A binder for this site has to cover a hydrophobic stretch of helical surface while accommodating the arginines around it, whose side chains offer both a positive charge and a long nonpolar stem. The target is a hemerythrin HHE cation binding domain-containing protein from Burkholderiaceae, and the binder is a 64-residue minibinder. All structures and effects described here are predicted, and none comes from measurement.

Target sequence: MSLTTILKGEHQEIFRLLEACRDLGLTDAGRAKLKEAKALVMAHLAREDRSLYPQMQQHAVTKDLATSYASEMKGISQEVLTFFDSLERGKTGMDFARQMGAAIVHLRQRMTREEIRLYPAFDQHCA

Starting binder: KKKKKKDDDEDEEELEDREDEQEEEALYLVAKMFPGDEEVQEWVREQLRKLRRRRRRKRKKRKR

Here is the predicted structure of the unmutated complex.
Amino acid sequence: MSLTTILKGEHQEIFRLLEACRDLGLTDAGRAKLKEAKALVMAHLAREDRSLYPQMQQHAVTKDLATSYASEMKGISQEVLTFFDSLERGKTGMDFARQMGAAIVHLRQRMTREEIRLYPAFDQHCA
Amino acid sequence: KKKKKKDDDEDEEELEDREDEQEEEALYLVAKMFPGDEEVQEWVREQLRKLRRRRRRKRKKRKR
């Protein structure tokens, strides 16, 4: 199983867990699903940091792309983890709803760009 | 000039469409998570209106 196949699978599972949380709401069961989603997000980001970016940064063709994507992911990672922290602290209301929407859309859009641009470049030049 | 830009614009257009769909999906998810919060529901409706206007403008530019 290739690295990028694993990474795409993690994307699918992360959003499946977030969809399950929608149906459960901010109940104990929903919070358990969100904790599971947070853990998977953290593991996913760590896998990219350890296994994806270093390999791409060794190749002239992919080095600039990988550096740009890694730099952007730091901001998105912080936004997403801050959202999970707010959720775990029991935040609610309009400000929290905006935070949730921003974190979810930015994460999903970033993961789409990874699948369309970053991962194909890895497969073409590093795999 | 427009022919060369058209190829790059078509690839970017597909990505933009997908990202717009994901923005819409995230807004629906927020609405579902806050079903009794009218301030959140109004905010979601406003964001959807803005998104839909932006998508219409992009479609018109592409048909030109």
């Amino acid at each position: 199983m290739s690295l990028t196949t694993i990474l795409k699978g993690e994307h699918q599972e992360i959003f499946r867990l977030l969809e399950a949380c929608r149906d459960l709401g901010l109940t104990d069961a929903g919070r358990a699903k969100l904790k599971e989603a947070k853990a998977l997000v953290m593991a996913h980001l760590a896998r990219e940091d350890r296994s994806l970016y270093p390999q791409m940064q060794q190749h002239a063709v992919t080095k600039d792309l990988a550096t740009s994507y890694a730099s952007e992911m730091k901001g998105i990672s912080q936004e997403v983890l801050t959202f999970f922290d707010s959720l775990e602290r029991g935040k609610t209301g309009m400000d929290f709803a905006r935070q949730m929407g921003a974190a979810i859309v930015h994460l999903r859009q970033r993961m789409t760009r990874e699948e369309i641009r970053l991962y194909p470049a890895f497969d073409q030049h590093c795999a | 000039k427009k022919k060369k830009k058209k190829d790059d614009d078509e690839d970017e257009e597909e990505l933009e469409d997908r990202e717009d769909e994901q923005e819409e999906e995230a807004l629906y998810l927020v609405a579902k998570m806050f079903p009794g919060d009218e301030e959140v529901q109004e905010w979601v409706r406003e964001q959807l209106r803005k998104l839909r206007r932006r998508r219409r403008r992009k479609r018109k530019k592409r048909k030109r």

The binder's first helix runs along the target, with E12, E19 and E25 forming salt bridges to target R117, R113 and R108, respectively. Binder A26, V30, M33 and the loop residue F34 cover the nonpolar region around target A97, M100 and V105, and the second helix rests on target M94. Mutations always refer to the binder. Each variant is made from the parent, the best design so far, and its mutations are kept only if it improves on that parent.

Relative to the parent, D37W/W43I makes the predicted interaction much weaker. In the parent, binder D37 only grazes target G93 from the loop, while W43 in the second helix lies against target M94 and R98. The variant cannot be placed reliably on the target. Losing the broad indole surface could be responsible, as could adding bulk to the loop.

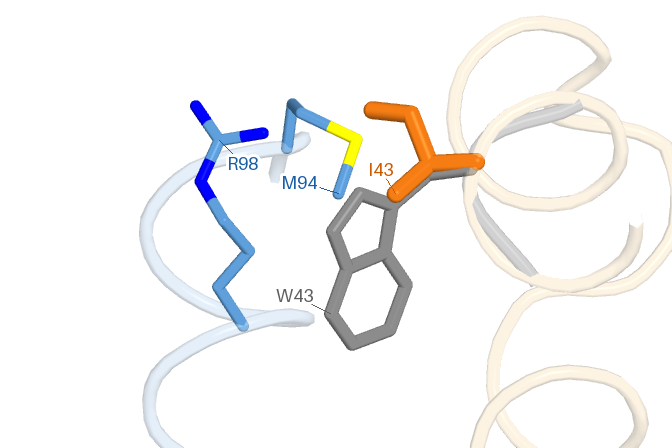
W43I near target M94 and R98, with the variant laid onto the parent's pose; the old side chain is gray, the new one orange and target residues blue. Only one of the repeated predictions is pictured each time, with dashes for its possible hydrogen bonds; some don't hold up in repeat predictions, and the text doesn't count them.

The E19D/E23A mutations are predicted to be about neutral for affinity. The shorter acid at binder position 19 keeps the salt bridge to target R113 and the backbone hydrogen bond to Q109, and alanine still meets target V105. Binder E12 and E25 lose their salt bridges while L15 and A26 gain packing, so the changes may offset one another.

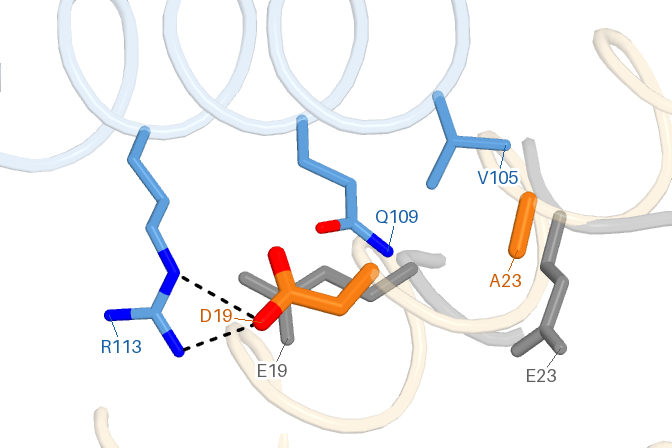
E19D/E23A with target V105, Q109 and R113.

Modeling suggests that the binder roughly retains its affinity with E25D/E39Q. Aspartate at position 25 gives up the salt bridge to target R108 and only brushes target R22. Glutamine at 39 sits against target M94 as glutamate does. Neither that bridge nor the charge at 39 appears essential.

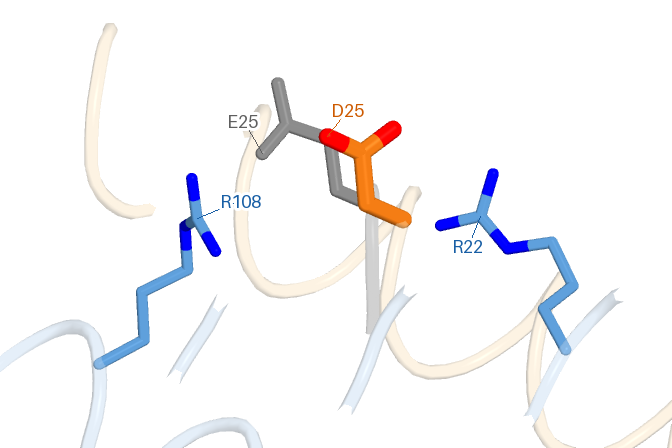
E25D with target R22 and R108.

Compared with the parent, E12I/E23D weakens the computed interaction. Isoleucine cannot replace the salt bridge from binder E12 to target R117 and finds no lasting contact. Binder D23 stays on target V105 and adds a hydrogen bond to Q109. The lost bridge is an uncertain explanation, since it also disappears in the neutral E19D/E23A variant.

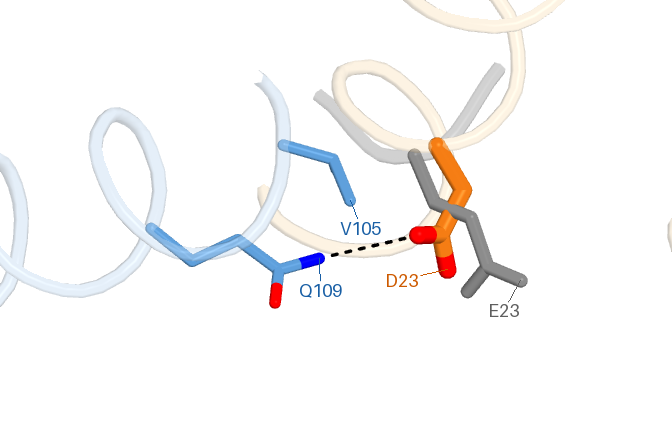
E23D with target V105 and Q109.

The E19W/V30A pair sharply reduces predicted affinity, and no dependable binding geometry emerges. A bulky ring replaces the glutamate that engages target Q109 and R113, while the valine resting on target A97 shrinks to alanine. Crowding at one site and lost packing at the other are both plausible causes.

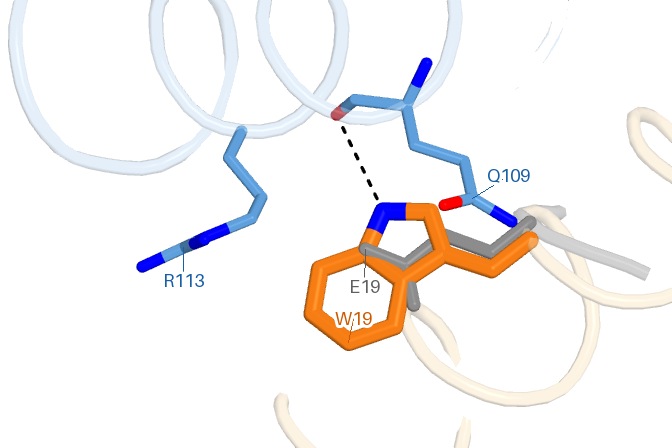
E19W with target Q109 and R113.

With A26L/F34D, modeling indicates a large loss of affinity. In the parent, the small binder A26 fits against target V105, and F34 covers target F96, A97 and M100. The variant has no trustworthy placement. Leucine may be too large for the space between the helices, and a carboxylate would be costly to strip of water on a nonpolar patch.

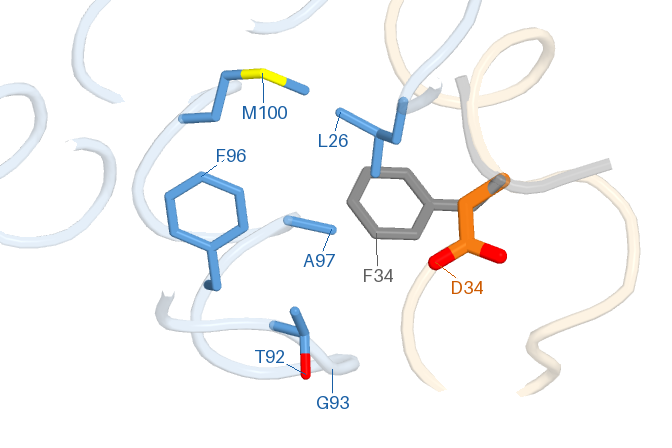
F34D with target residues including F96, A97 and M100.

Q22L/D37N leaves the predicted interaction about as strong as the parent's. Leucine at binder position 22 preserves the packing against target R108 and Q109 but cannot hydrogen bond to T112, which suggests that this bond is dispensable here. Asparagine keeps the loop's faint contact with target G93. Binder R18 also comes near the like charge of target R108, without an evident net penalty.

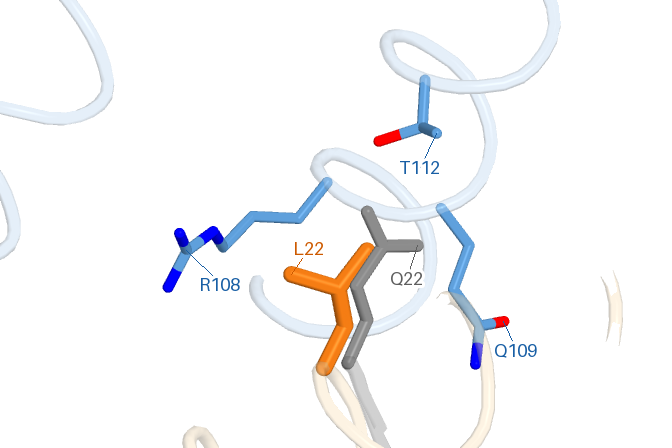
Q22L with target R108, Q109 and T112.

The E23D/E39R mutations lower the expected affinity. Binder position 23 trades packing on target V105 for a hydrogen bond to Q109, and arginine at 39 loses most of the contact with target M94. Both variants containing E23D fare worse, hinting that a carboxylate held close to the backbone suits this spot poorly, although neither tests it alone.

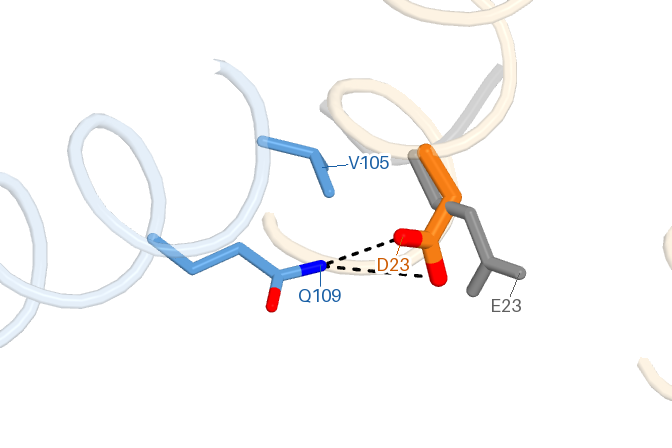
E23D beside target V105 and Q109.

The modeled affinity holds roughly steady with L29V/K32N. Both original side chains lean on target R22. Valine maintains that contact, asparagine nearly loses it, and binder A26 picks up target I104. The long lysine seems to contribute little overall, perhaps because its packing brings a positive charge near an arginine.

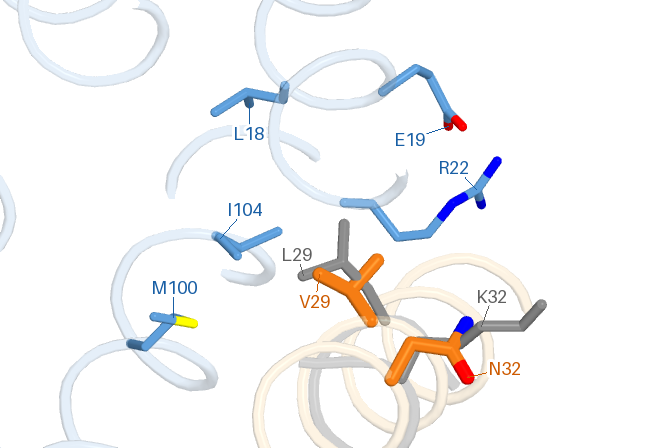
L29V/K32N with target L18, E19, R22, M100 and I104.

Relative to the parent, L15G/F34Y makes the computed interaction far weaker, with no reliable bound arrangement. Glycine removes the side chain that rests on target R113 and tends to destabilize helices. Tyrosine adds a polar hydroxyl to the ring facing target F96, A97 and M100. Either change could account for the loss.

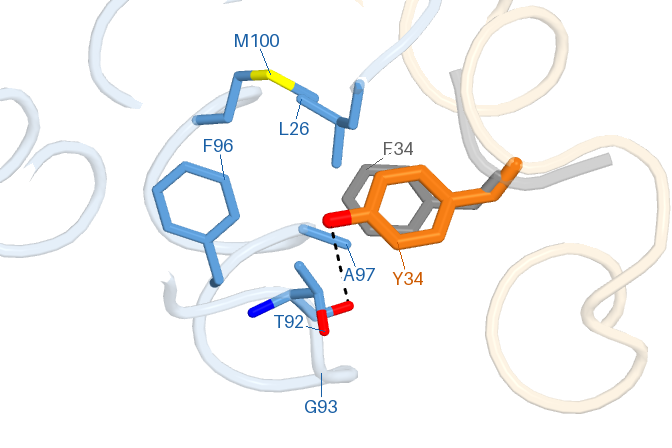
F34Y with target residues including F96, A97 and M100.

The E25M/D37E pair is predicted to reduce affinity. Methionine replaces the salt bridge to target R108 with packing, and glutamate at 37 loses the light touch on target G93. Binder Q22 switches its hydrogen bond from target T112 to R108, while binder A26 gains target I104. Similar shifts occur in neutral variants, so the contacts do not clearly explain the decline.

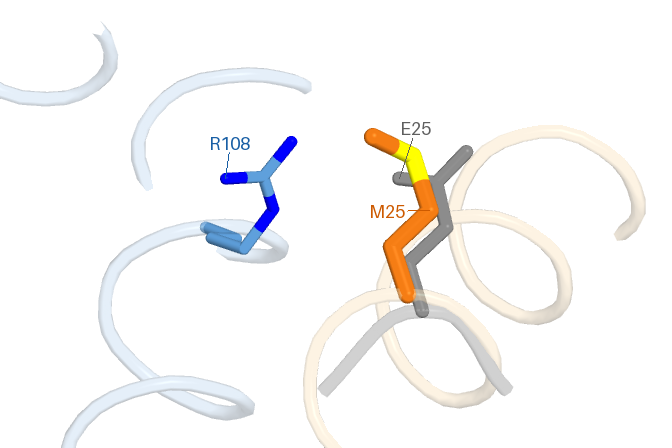
E25M with target R108.

Modeling suggests that the binder loses much of its affinity with L15W/R18H. Tryptophan spreads over target T112, R113 and I116, where leucine meets only R113, but histidine fails to keep the contact between binder R18 and target T112. The wider footprint is evidently not enough. The indole may fit awkwardly, or the reach of arginine may matter.

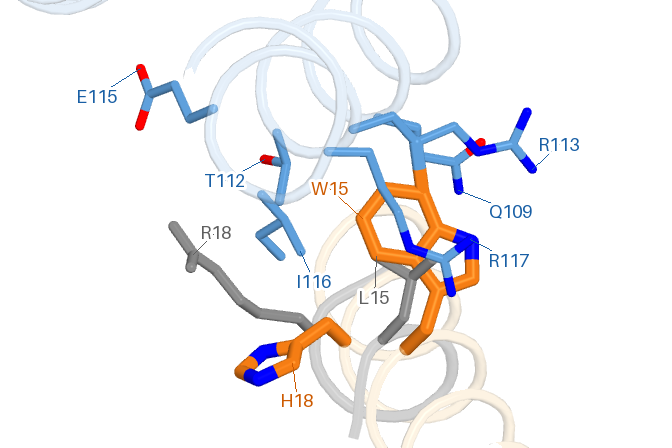
L15W/R18H with target residues including T112, R113 and I116.

Against the parent, Q22R/E39A greatly weakens the predicted interaction, and the binder's position becomes uncertain. Binder Q22 normally lies against target R108 and Q109 and hydrogen bonds to T112, so arginine there would bring bulk and positive charge beside another arginine. That is a plausible cause, though alanine also trims the side chain resting on target M94.

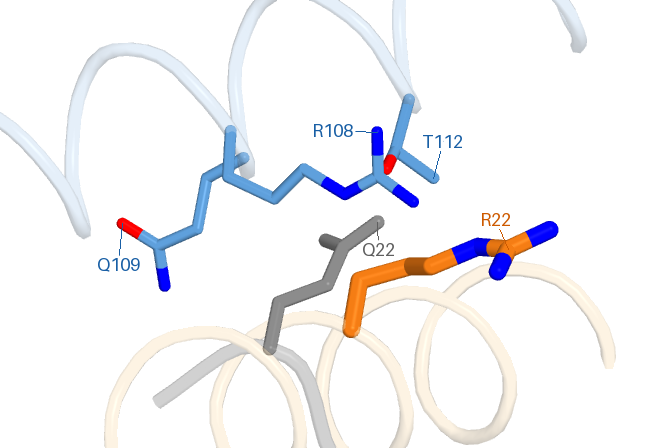
Q22R with target R108, Q109 and T112.

The R18N/F34I mutations decrease computed affinity. Isoleucine still covers target F96, A97 and M100, whereas asparagine merely skims target T112 and I116. Binder E12 loses its salt bridge, and binder A26 gains target I104. As with R18H, a shorter residue at 18 accompanies poorer contact with target T112 and a worse result, but the partner mutation may contribute.

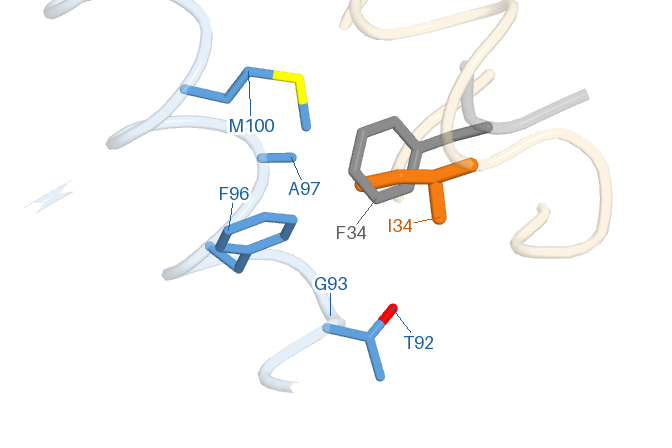
F34I with target residues including F96, A97 and M100.

With L29R/D37S, the binder loses affinity in the model. Arginine at 29 keeps the packing on target R22 and forms a salt bridge with target E19, but it also sits close to the positive charges of target R22 and R108. Repulsion may outweigh the new bridge. Serine, meanwhile, gives up the loop's marginal contact with target G93.

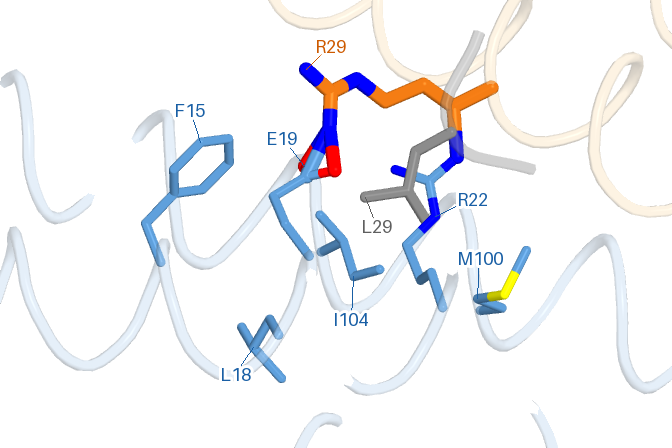
L29R with target residues including E19, R22 and I104.

Relative to the parent, E19L/Q22D makes the predicted interaction stronger, and this variant becomes the parent. Leucine at 19 gives up the salt bridge to target R113, keeps the backbone hydrogen bond to Q109, and packs against both Q109 and T112. Aspartate at 22 retains glutamine's contacts while placing a negative charge near target R108. Binder E25 shifts from bridging that arginine to packing against it, and binder A26 reaches target I104. Better nonpolar coverage and a better charge match may both help, but their shares cannot be separated.

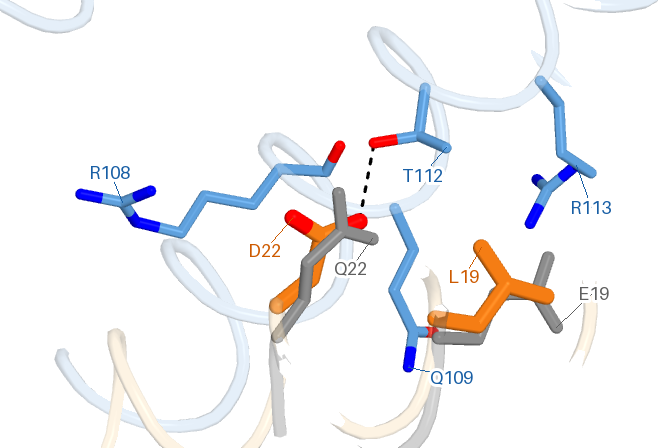
E19L/Q22D with target R108, Q109, T112 and R113.

The K6M/D11K mutations have essentially no effect on predicted affinity and are not kept. Binder position 6 makes no lasting contact as either residue, and position 11 loses only a glancing contact with target R117. This early part of the first helix probably lies too far outside the interface to matter much.

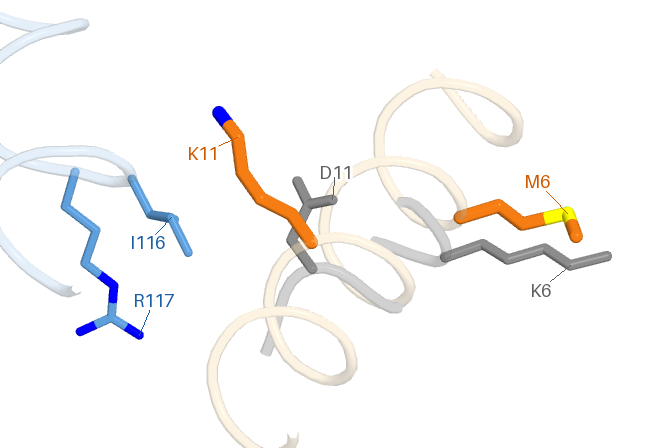
K6M/D11K with target I116 and R117.

Modeling suggests that the binder gains affinity with L29F/F34A, and both mutations are carried forward. In the parent, binder L29 touches target R22 and I104. Phenylalanine keeps these and extends to target L18, E19 and M100. Alanine at 34 abandons the contacts with target L26, F96, A97 and M100, so a ring in the loop is dispensable in this setting. Broader packing from position 29 is the likelier source of the gain, although a smaller loop residue might also help the helix settle.

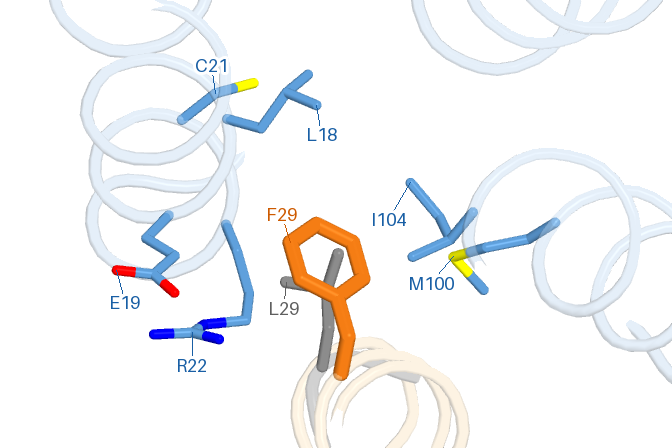
L29F with target residues including L18, E19, R22, M100 and I104.

The best design overall is the starting binder with E19L/Q22D/L29F/F34A, and its interface is predicted with confidence.

Final binder: KKKKKKDDDEDEEELEDRLDEDEEEALYFVAKMAPGDEEVQEWVREQLRKLRRRRRRKRKKRKR

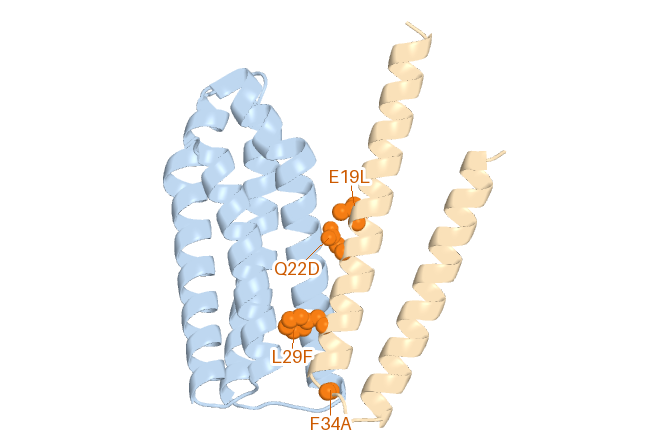
The final complex, with the target pale blue, the binder pale orange and the side chains changed by E19L/Q22D/L29F/F34A as orange spheres.

For this target, the predictions favor a helix that lays nonpolar side chains along the site and presents neutral or acidic groups near target R108. The preferred combination has leucine at binder position 19 against target Q109 and T112, aspartate at 22 beside target R108, and phenylalanine at 29 spanning target L18, R22, M100 and I104, with alanine at binder position 34. Around these, the best design retains the small A26, hydrophobic L15, V30 and M33, the long R18, and V40 and W43 over target M94. Because the mutations come in pairs, preferences at single positions remain inferences.

Individual salt bridges appear less important, since those from binder positions 19 and 25 are absent in the best design. The predictions disfavor variants that put arginine at 22 or 29, near the target's own arginines, or that carry aspartate at 23 or a shorter residue at 18. Tryptophan at 15, 19 or 37, glycine at 15, leucine at 26, aspartate or tyrosine at 34, and smaller residues at 30 or 43 all occur in variants with large predicted losses.